Student: What surface does this minibinder cover on its target, the fungal AP complex subunit sigma?

Target: MSKIKYLLLLSRQGKVRLIRWYRSYDQREKALILREITTTVLSRKPRMCNILEYQDHKIVYKRYASLFFICGISPEDNELLTLEIIHRFVESMDRYFGNVCELDIIFNFSRAYNILDELIMCDGAFVESSKTSILTSMAIMDSVESNDSLEKVLS

Starting binder: SLSEAERLARNRKIYDKYTGYLKEGEKDIKKFGDPKLSAAFAKVKEKAEKILEDIKGKALTEKEVKEFYDKLSGMNEDPDELLRYLNELMNQ

Predicted structure:
Amino acid sequence: MSKIKYLLLLSRQGKVRLIRWYRSYDQREKALILREITTTVLSRKPRMCNILEYQDHKIVYKRYASLFFICGISPEDNELLTLEIIHRFVESMDRYFGNVCELDIIFNFSRAYNILDELIMCDGAFVESSKTSILTSMAIMDSVESNDSLEKVLS
Amino acid sequence: SLSEAERLARNRKIYDKYTGYLKEGEKDIKKFGDPKLSAAFAKVKEKAEKILEDIKGKALTEKEVKEFYDKLSGMNEDPDELLRYLNELMNQ
Repeated sequence: MSKIKYLLLLSRQGKVRLIRWYRSYDQREKALILREITTTVLSRKPRMCNILEYQDHKIVYKRYASLFFICGISPEDNELLTLEIIHRFVESMDRYFGNVCELDIIFNFSRAYNILDELIMCDGAFVESSKTSILTSMAIMDSVESNDSLEKVLS
Repeated sequence: SLSEAERLARNRKIYDKYTGYLKEGEKDIKKFGDPKLSAAFAKVKEKAEKILEDIKGKALTEKEVKEFYDKLSGMNEDPDELLRYLNELMNQ
């Protein structure tokens, strides 16, 4: 069973677009992790392995368009499962936003975080949910915020 | 290749999408009740609205659409400040 330590989205320029910490890190640890990951991942050539060692854990990353998706996992955790989690996050955002891009995350960050939280629990455990289930949850949240009736959204 | 009418319709969809995002983002930010977050979002909104006004009602070419997205993505430090405050709040 994999538990993600953190999930990070970086732009090509090294700007943090989204971050979730699933483990307790103090501010010094967070700053160091962000700086080291940014430096290391952005300096890697496209042909290099998407998995690297960092201190006491592994970093799994994948580029989708202009964004780097980066996860910290335990040494015993499955890298392929982690890449599947990243892929599912991208797919869920793509279906929700319609051809997701960096701007969708910047300008509609609340929905990007909500989608992530439907996939990964607060302790970093992956939730085995369908993309349809996630989109249904997002549609319900949208209708509540616009004061639409719940019956209208579900029908 | 797209006609002028088709390019105009595409640009209207782009304009409506991002103006809608700014409106909904402002509502989301207000729910936090945090003056620093609101001020940071207001800076992003103001810059984005200037860029959006430049394309309003125009039939942009493919090159001009790409330039618009580059301009919007390349807004300077304001999105970073917003995201820094937001990322802190989302991880408390």

Tutor: It covers a helical patch including target Leu103, Phe107 and Phe109, and a strand running from Arg17 to Trp21. All structures and binding effects here are computed, not measured.

Student: The first step is Gly25Met in binder helix 1, where glycine has no steady target contact. What happens?

Tutor: Predicted binding is much stronger, and this becomes the working design. Met25 lies against target Phe107 and Phe109, probably filling empty space with a flexible, nonpolar side chain. Binder Met90 stops packing against target Arg20.

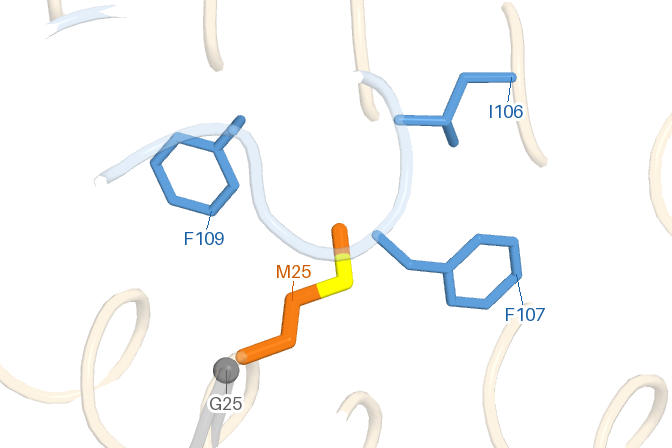
Gly25Met with target Ile106, Phe107 and Phe109, showing the old residue in gray, the new in orange and target residues in blue. Dashes in these pictures mark polar contacts in a single prediction; the text counts only contacts that most of the models share.

Student: Binder Leu72, in helix 3, touches target Leu103. What about Leu72Ile?

Tutor: That swap is expected to reduce affinity, so leucine stays. Isoleucine reaches both Leu103 and Phe107 on the target, so the contacts alone don't explain the decline.

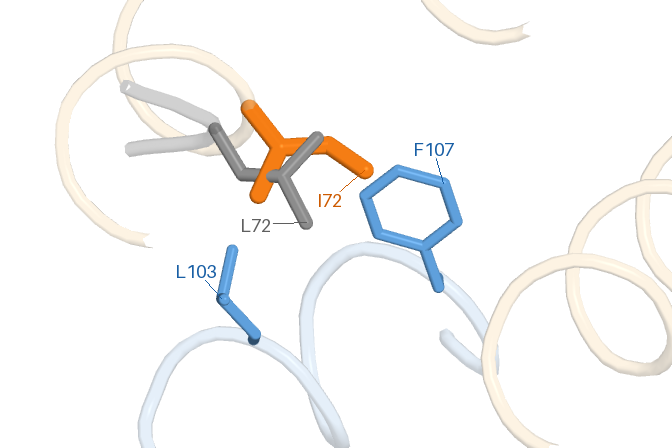
Leu72Ile with target Leu103 and Phe107.

Student: In helix 4, binder Asp80 rests against target Lys15 and forms a salt bridge with it. And Asp80Glu?

Tutor: Predicted binding is weaker, and aspartate remains. Glutamate still touches Lys15 but loses the salt bridge, perhaps because its extra length misplaces the charge. Binder Asp28 also parts from target Ser110.

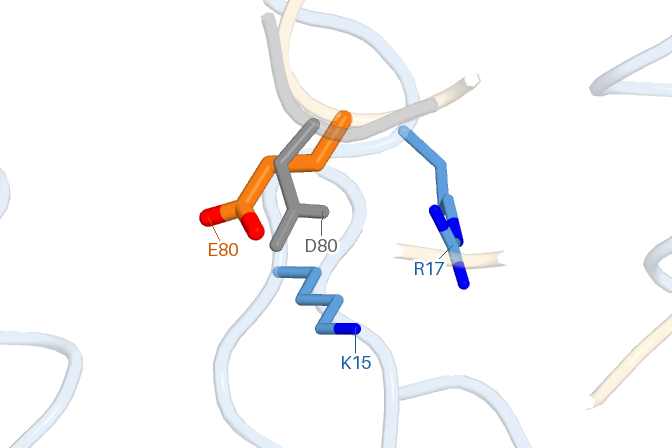
Asp80Glu with target Lys15 and Arg17.

Student: What about Asn76His, at a binder helix 4 position without steady target contact?

Tutor: Expected affinity is about the same, so the swap isn't kept. Histidine finds no partner either. Elsewhere, binder Val44 meets target Phe107, while binder Asp28 leaves target Ser110.

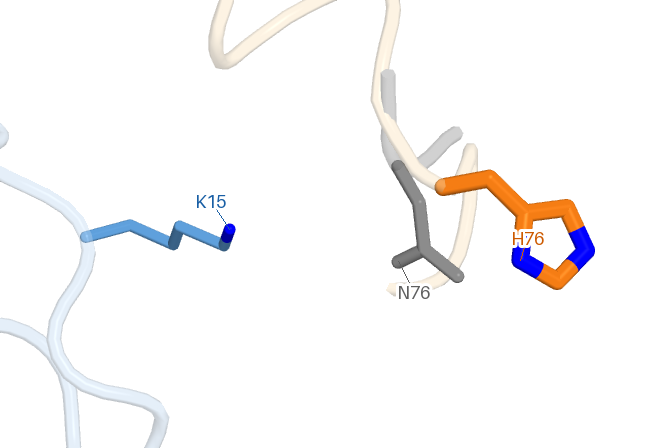
Asn76His with target Lys15.

Student: Next come Tyr21Asp, Met25Gln and Asp28Glu in binder helix 1. Tyr21 hydrogen-bonds to target Asp104 and touches it, Phe107 and Asn108. Met25 meets target Phe107 and Phe109, and Asp28 meets target Phe109 and Ser110.

Tutor: This is expected to be a far weaker binder, and it is dropped. No reliable bound arrangement emerges. Putting polar groups against the target's aromatic rings is a plausible cause, but no single swap can be blamed.

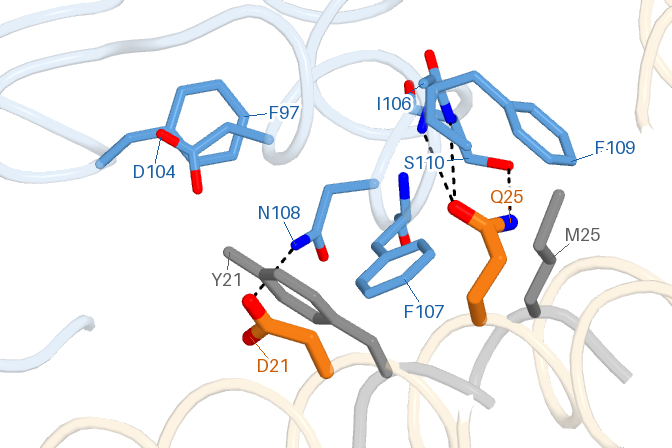
Met25Gln and Tyr21Asp with target residues including Asp104, Phe107 and Phe109.

Student: Binder Tyr18, also in helix 1, leans on target Leu103. How does Tyr18Asn fare?

Tutor: It is predicted to diminish binding sharply, so tyrosine stays. The binder's placement becomes uncertain. Small, polar asparagine probably cannot cover the leucine as a broad ring does.

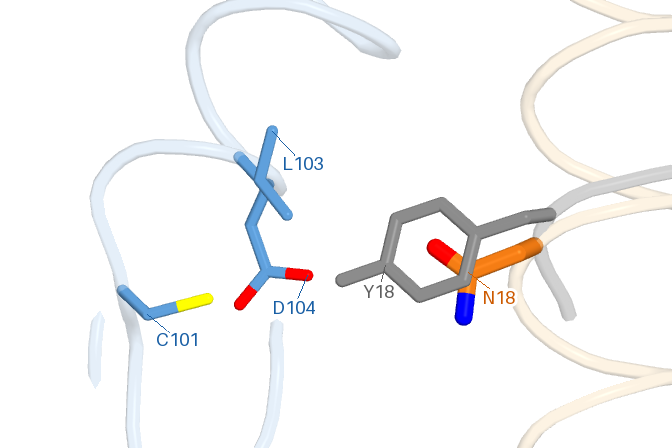
Tyr18Asn with target Cys101, Leu103 and Asp104.

Student: What about Asp28His, Asn87Met and Asn91Tyr together? Binder Asp28 touches target Phe109 and Ser110. In binder helix 4, Asn87 touches target Ile19 and hydrogen-bonds to Tyr113, while Asn91 lies against target Trp21 and hydrogen-bonds to the backbone of Ile19 and Trp21.

Tutor: Predicted binding is far weaker, and none is kept. There is no trustworthy complex to inspect. Losing the asparagines' hydrogen bonds may be responsible, though this step doesn't separate the swaps.

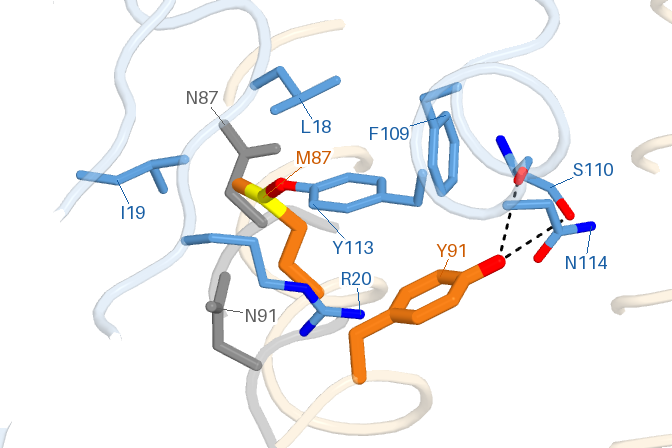
Asn91Tyr and Asn87Met with target residues including Ile19, Arg20 and Tyr113.

Student: The next step combines Ala48Met, Leu72Ala and Tyr85Leu. Binder Ala48, in helix 2, only grazes target Phe107, Leu72 touches target Leu103, and Tyr85, in helix 4, has no steady target contact.

Tutor: Together they are expected to enhance affinity, and all join the working design. Binder Met48 and Val44 now press against target Phe107, Ala72 still touches target Leu103, and Leu85 stays unengaged. Binder Asp28 loses target Ser110, and binder Ile29 loses target Phe109. Methionine may enclose Phe107 better while alanine makes room, but the credit belongs to the set.

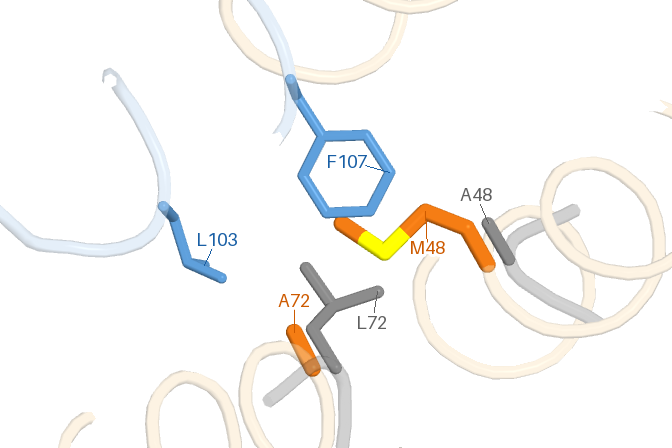
Leu72Ala and Ala48Met with target Leu103 and Phe107.

Student: So binder Ile29, in helix 1, now lacks a steady partner. What does Ile29Val do?

Tutor: Predicted binding hardly moves, and isoleucine stays. Valine doesn't engage the target either, so the trimming probably costs little.

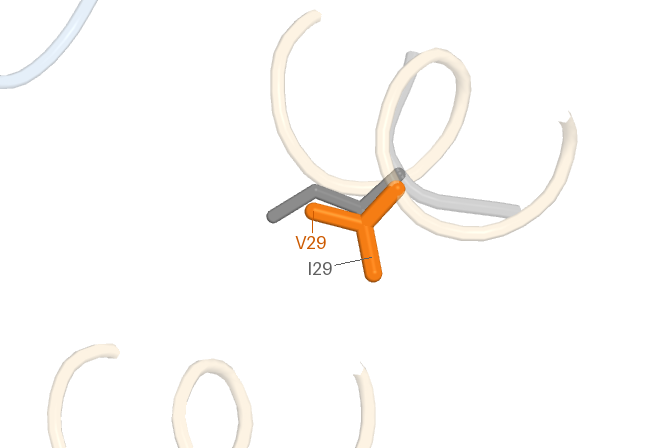
Ile29Val, with no target residue close enough to draw.

Student: Binder Asp28 still touches target Phe109. What about Asp28Glu alone?

Tutor: Expected affinity is essentially unchanged, so aspartate remains. Glutamate touches target Phe109 and Ser110 but sits near the target's negative Glu145, where repulsion may offset the extra packing. This hints that the swaps at binder positions 21 and 25 mattered more in the earlier trio.

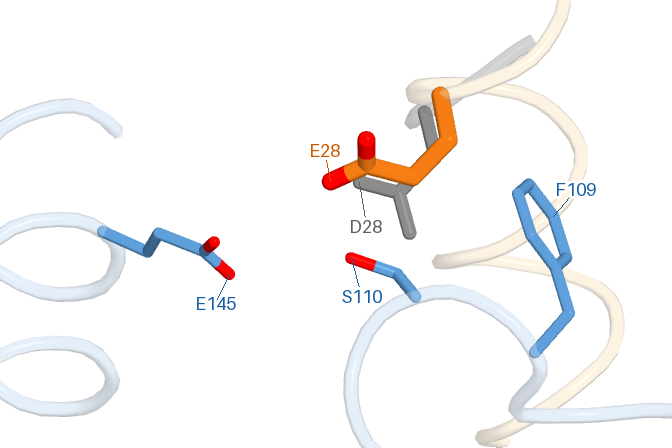
Asp28Glu with target Phe109, Ser110 and Glu145.

Student: And Asn91Leu? That binder asparagine bonds to the backbone of target Ile19 and Trp21 and rests against the tryptophan.

Tutor: The swap is expected to reduce affinity greatly and is discarded. Leucine still touches Trp21, but its side chain cannot make those hydrogen bonds, which likely anchor the helix to the strand. Binder Phe32 also loses target Phe109, and a salt bridge gained between binder Asp80 and target Arg17 doesn't compensate.

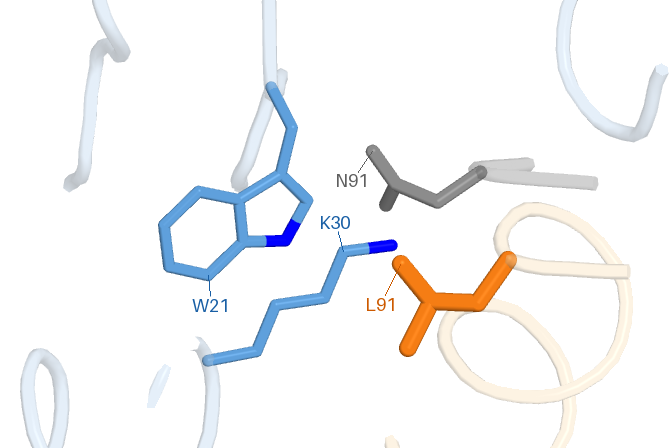
Asn91Leu with target Trp21 and Lys30, the old binder overlaid on the new pose.

Student: Next are Tyr21Glu, Tyr69Arg and Leu83Ile. Binder Tyr21 has its hydrogen bond to target Asp104 and its packing there and on Phe107 and Asn108. Tyr69, in binder helix 3, touches target Leu103, and Leu83, in helix 4, touches target Arg17 and Ile106.

Tutor: The result is expected to be a weaker binder, so the working design stands. Glu21 touches and hydrogen-bonds to target Asn108, but loses Phe107 and puts negative charge beside Asp104. Arg69 only brushes target Cys101 and Leu103, Ile83 keeps leucine's partners, and binder Asn91 gains target Arg20. Lost aromatic packing and charge repulsion are plausible causes, though neither is isolated.

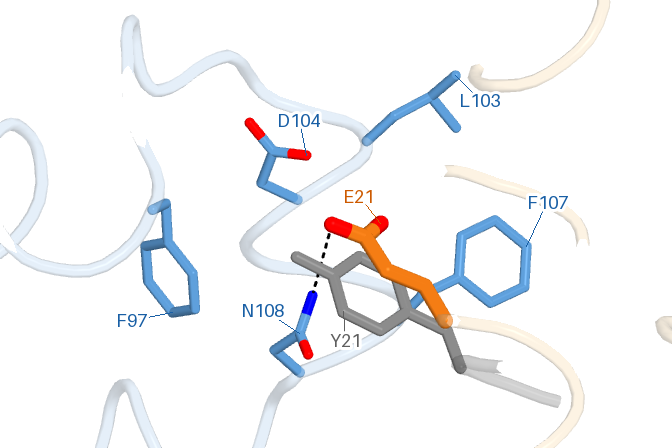
Tyr21Glu with target residues including Asp104, Phe107 and Asn108.

Student: Binder Pro79, in helix 4, makes no steady target contact. What about Pro79Tyr?

Tutor: It is predicted to boost binding and enters the working design. Tyr79 spreads across target Leu103, Ile106 and Phe107, probably burying more of that nonpolar patch. Phe107 also gains binder Tyr18 as a neighbor and loses binder Met75.

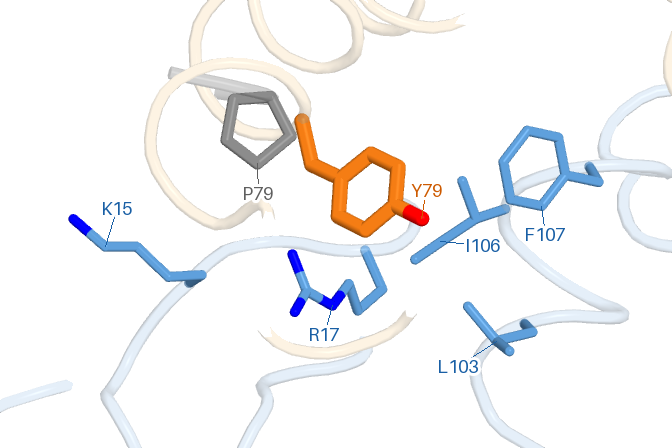
Pro79Tyr with target residues including Leu103, Ile106 and Phe107.

Student: And Leu37Ile, in binder helix 2, where leucine has no lasting target contact?

Tutor: Predicted binding is similar, so leucine stays. Isoleucine is also off the interface. Binder Glu24 is no longer near target Glu145, and binder Asp28 loses target Phe109, with no evident net effect.

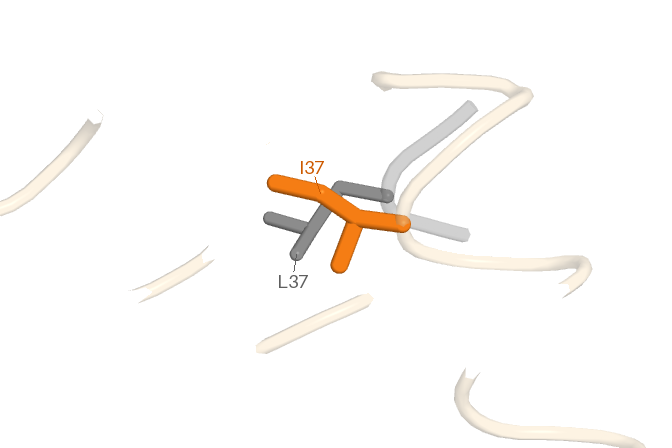
Leu37Ile, with no target residue in drawing range.

Student: Binder Ser1 lies in a loop without a steady target partner. What does Ser1Pro do?

Tutor: It leaves expected affinity about level and isn't adopted. Proline makes no contact either, probably being too distant.

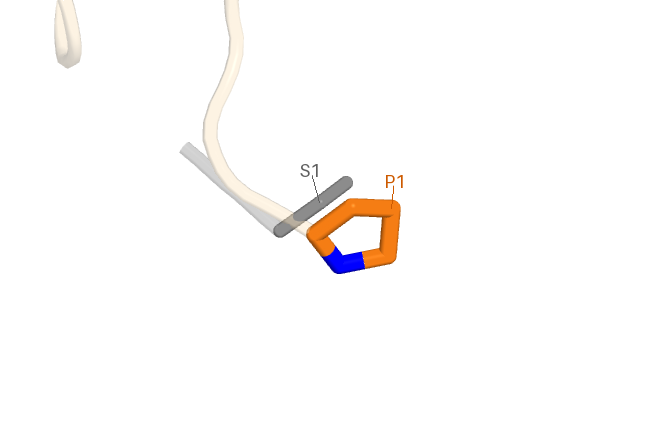
Ser1Pro, with no target residue near enough to show.

Student: How about Ala5Glu, in binder helix 1, where alanine doesn't engage the target?

Tutor: No real change in binding is predicted, and alanine remains. The added charge finds no target partner.

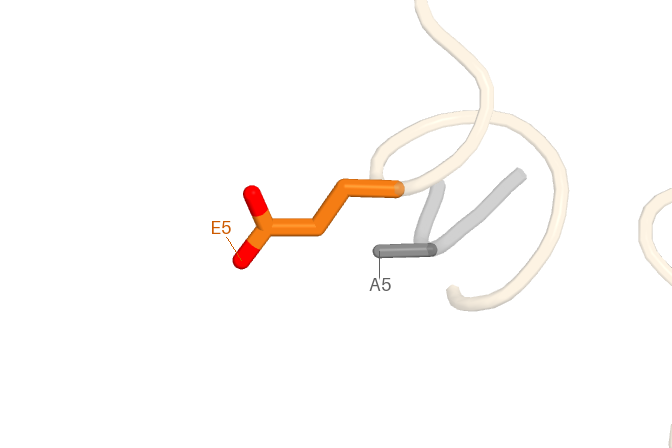
Ala5Glu, with no target residue close enough to appear.

Student: What if Ser1Pro and Ala5Glu come with Leu89Ala, in binder helix 4? None of the old residues steadily touches the target.

Tutor: Predicted binding again holds steady, and the set is left out. The replacements all stay off the interface, which likely explains it.

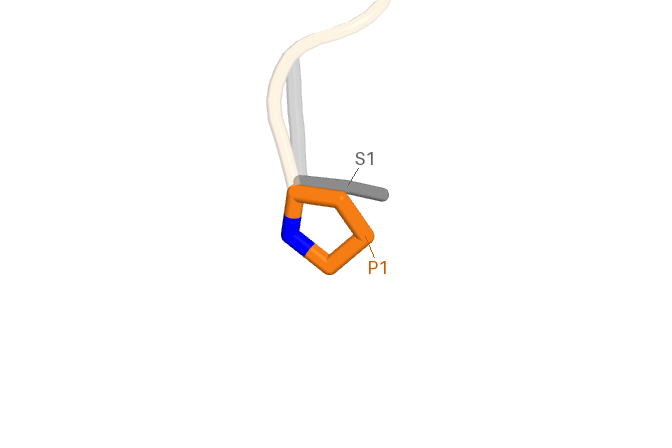
Ser1Pro from the combined step, with no target residue near enough to draw.

Student: Which design comes out best overall?

Tutor: The one carrying Gly25Met, Ala48Met, Leu72Ala, Pro79Tyr and Tyr85Leu. It is expected to be a far stronger binder than the start, and its interface is confidently predicted.

Final binder: SLSEAERLARNRKIYDKYTGYLKEMEKDIKKFGDPKLSAAFAKVKEKMEKILEDIKGKALTEKEVKEFYDKASGMNEDYDELLRLLNELMNQ

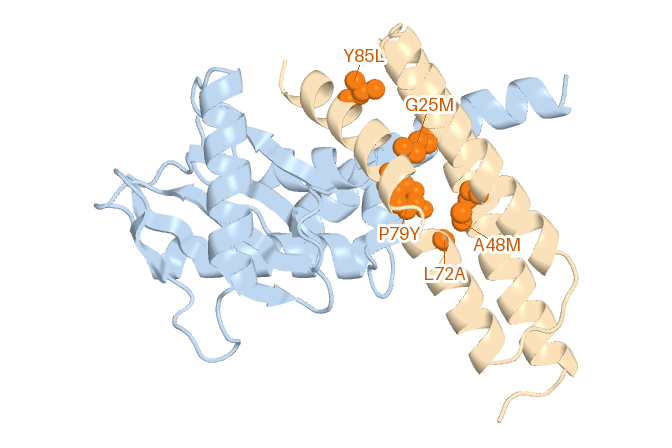
The whole final complex, with the target pale blue, the binder pale orange and side chains that differ from the start as orange spheres.

Student: So what does this target want from a binder?

Tutor: The predictions favor large nonpolar or aromatic side chains around target Leu103, Ile106, Phe107 and Phe109. Binder Met25 and Tyr79 each help individually, Tyr18 is worth keeping, and Met48 with Ala72 and Leu85 is supported as a set. Tyr21 and Tyr69 look useful too, though only combined swaps test them.

Along the target strand, the predictions favor short, well-placed polar groups: binder Asn91 for the backbone of target Ile19 and Trp21, Asp80 rather than glutamate beside target Lys15, and probably Asn87 for target Ile19 and nearby Tyr113. They argue against replacing the nonpolar cover with polar residues, removing Asn91's hydrogen bonds and, more tentatively, placing negative charge near target Asp104. Swaps that leave a side chain out of the target's reach offer little on their own.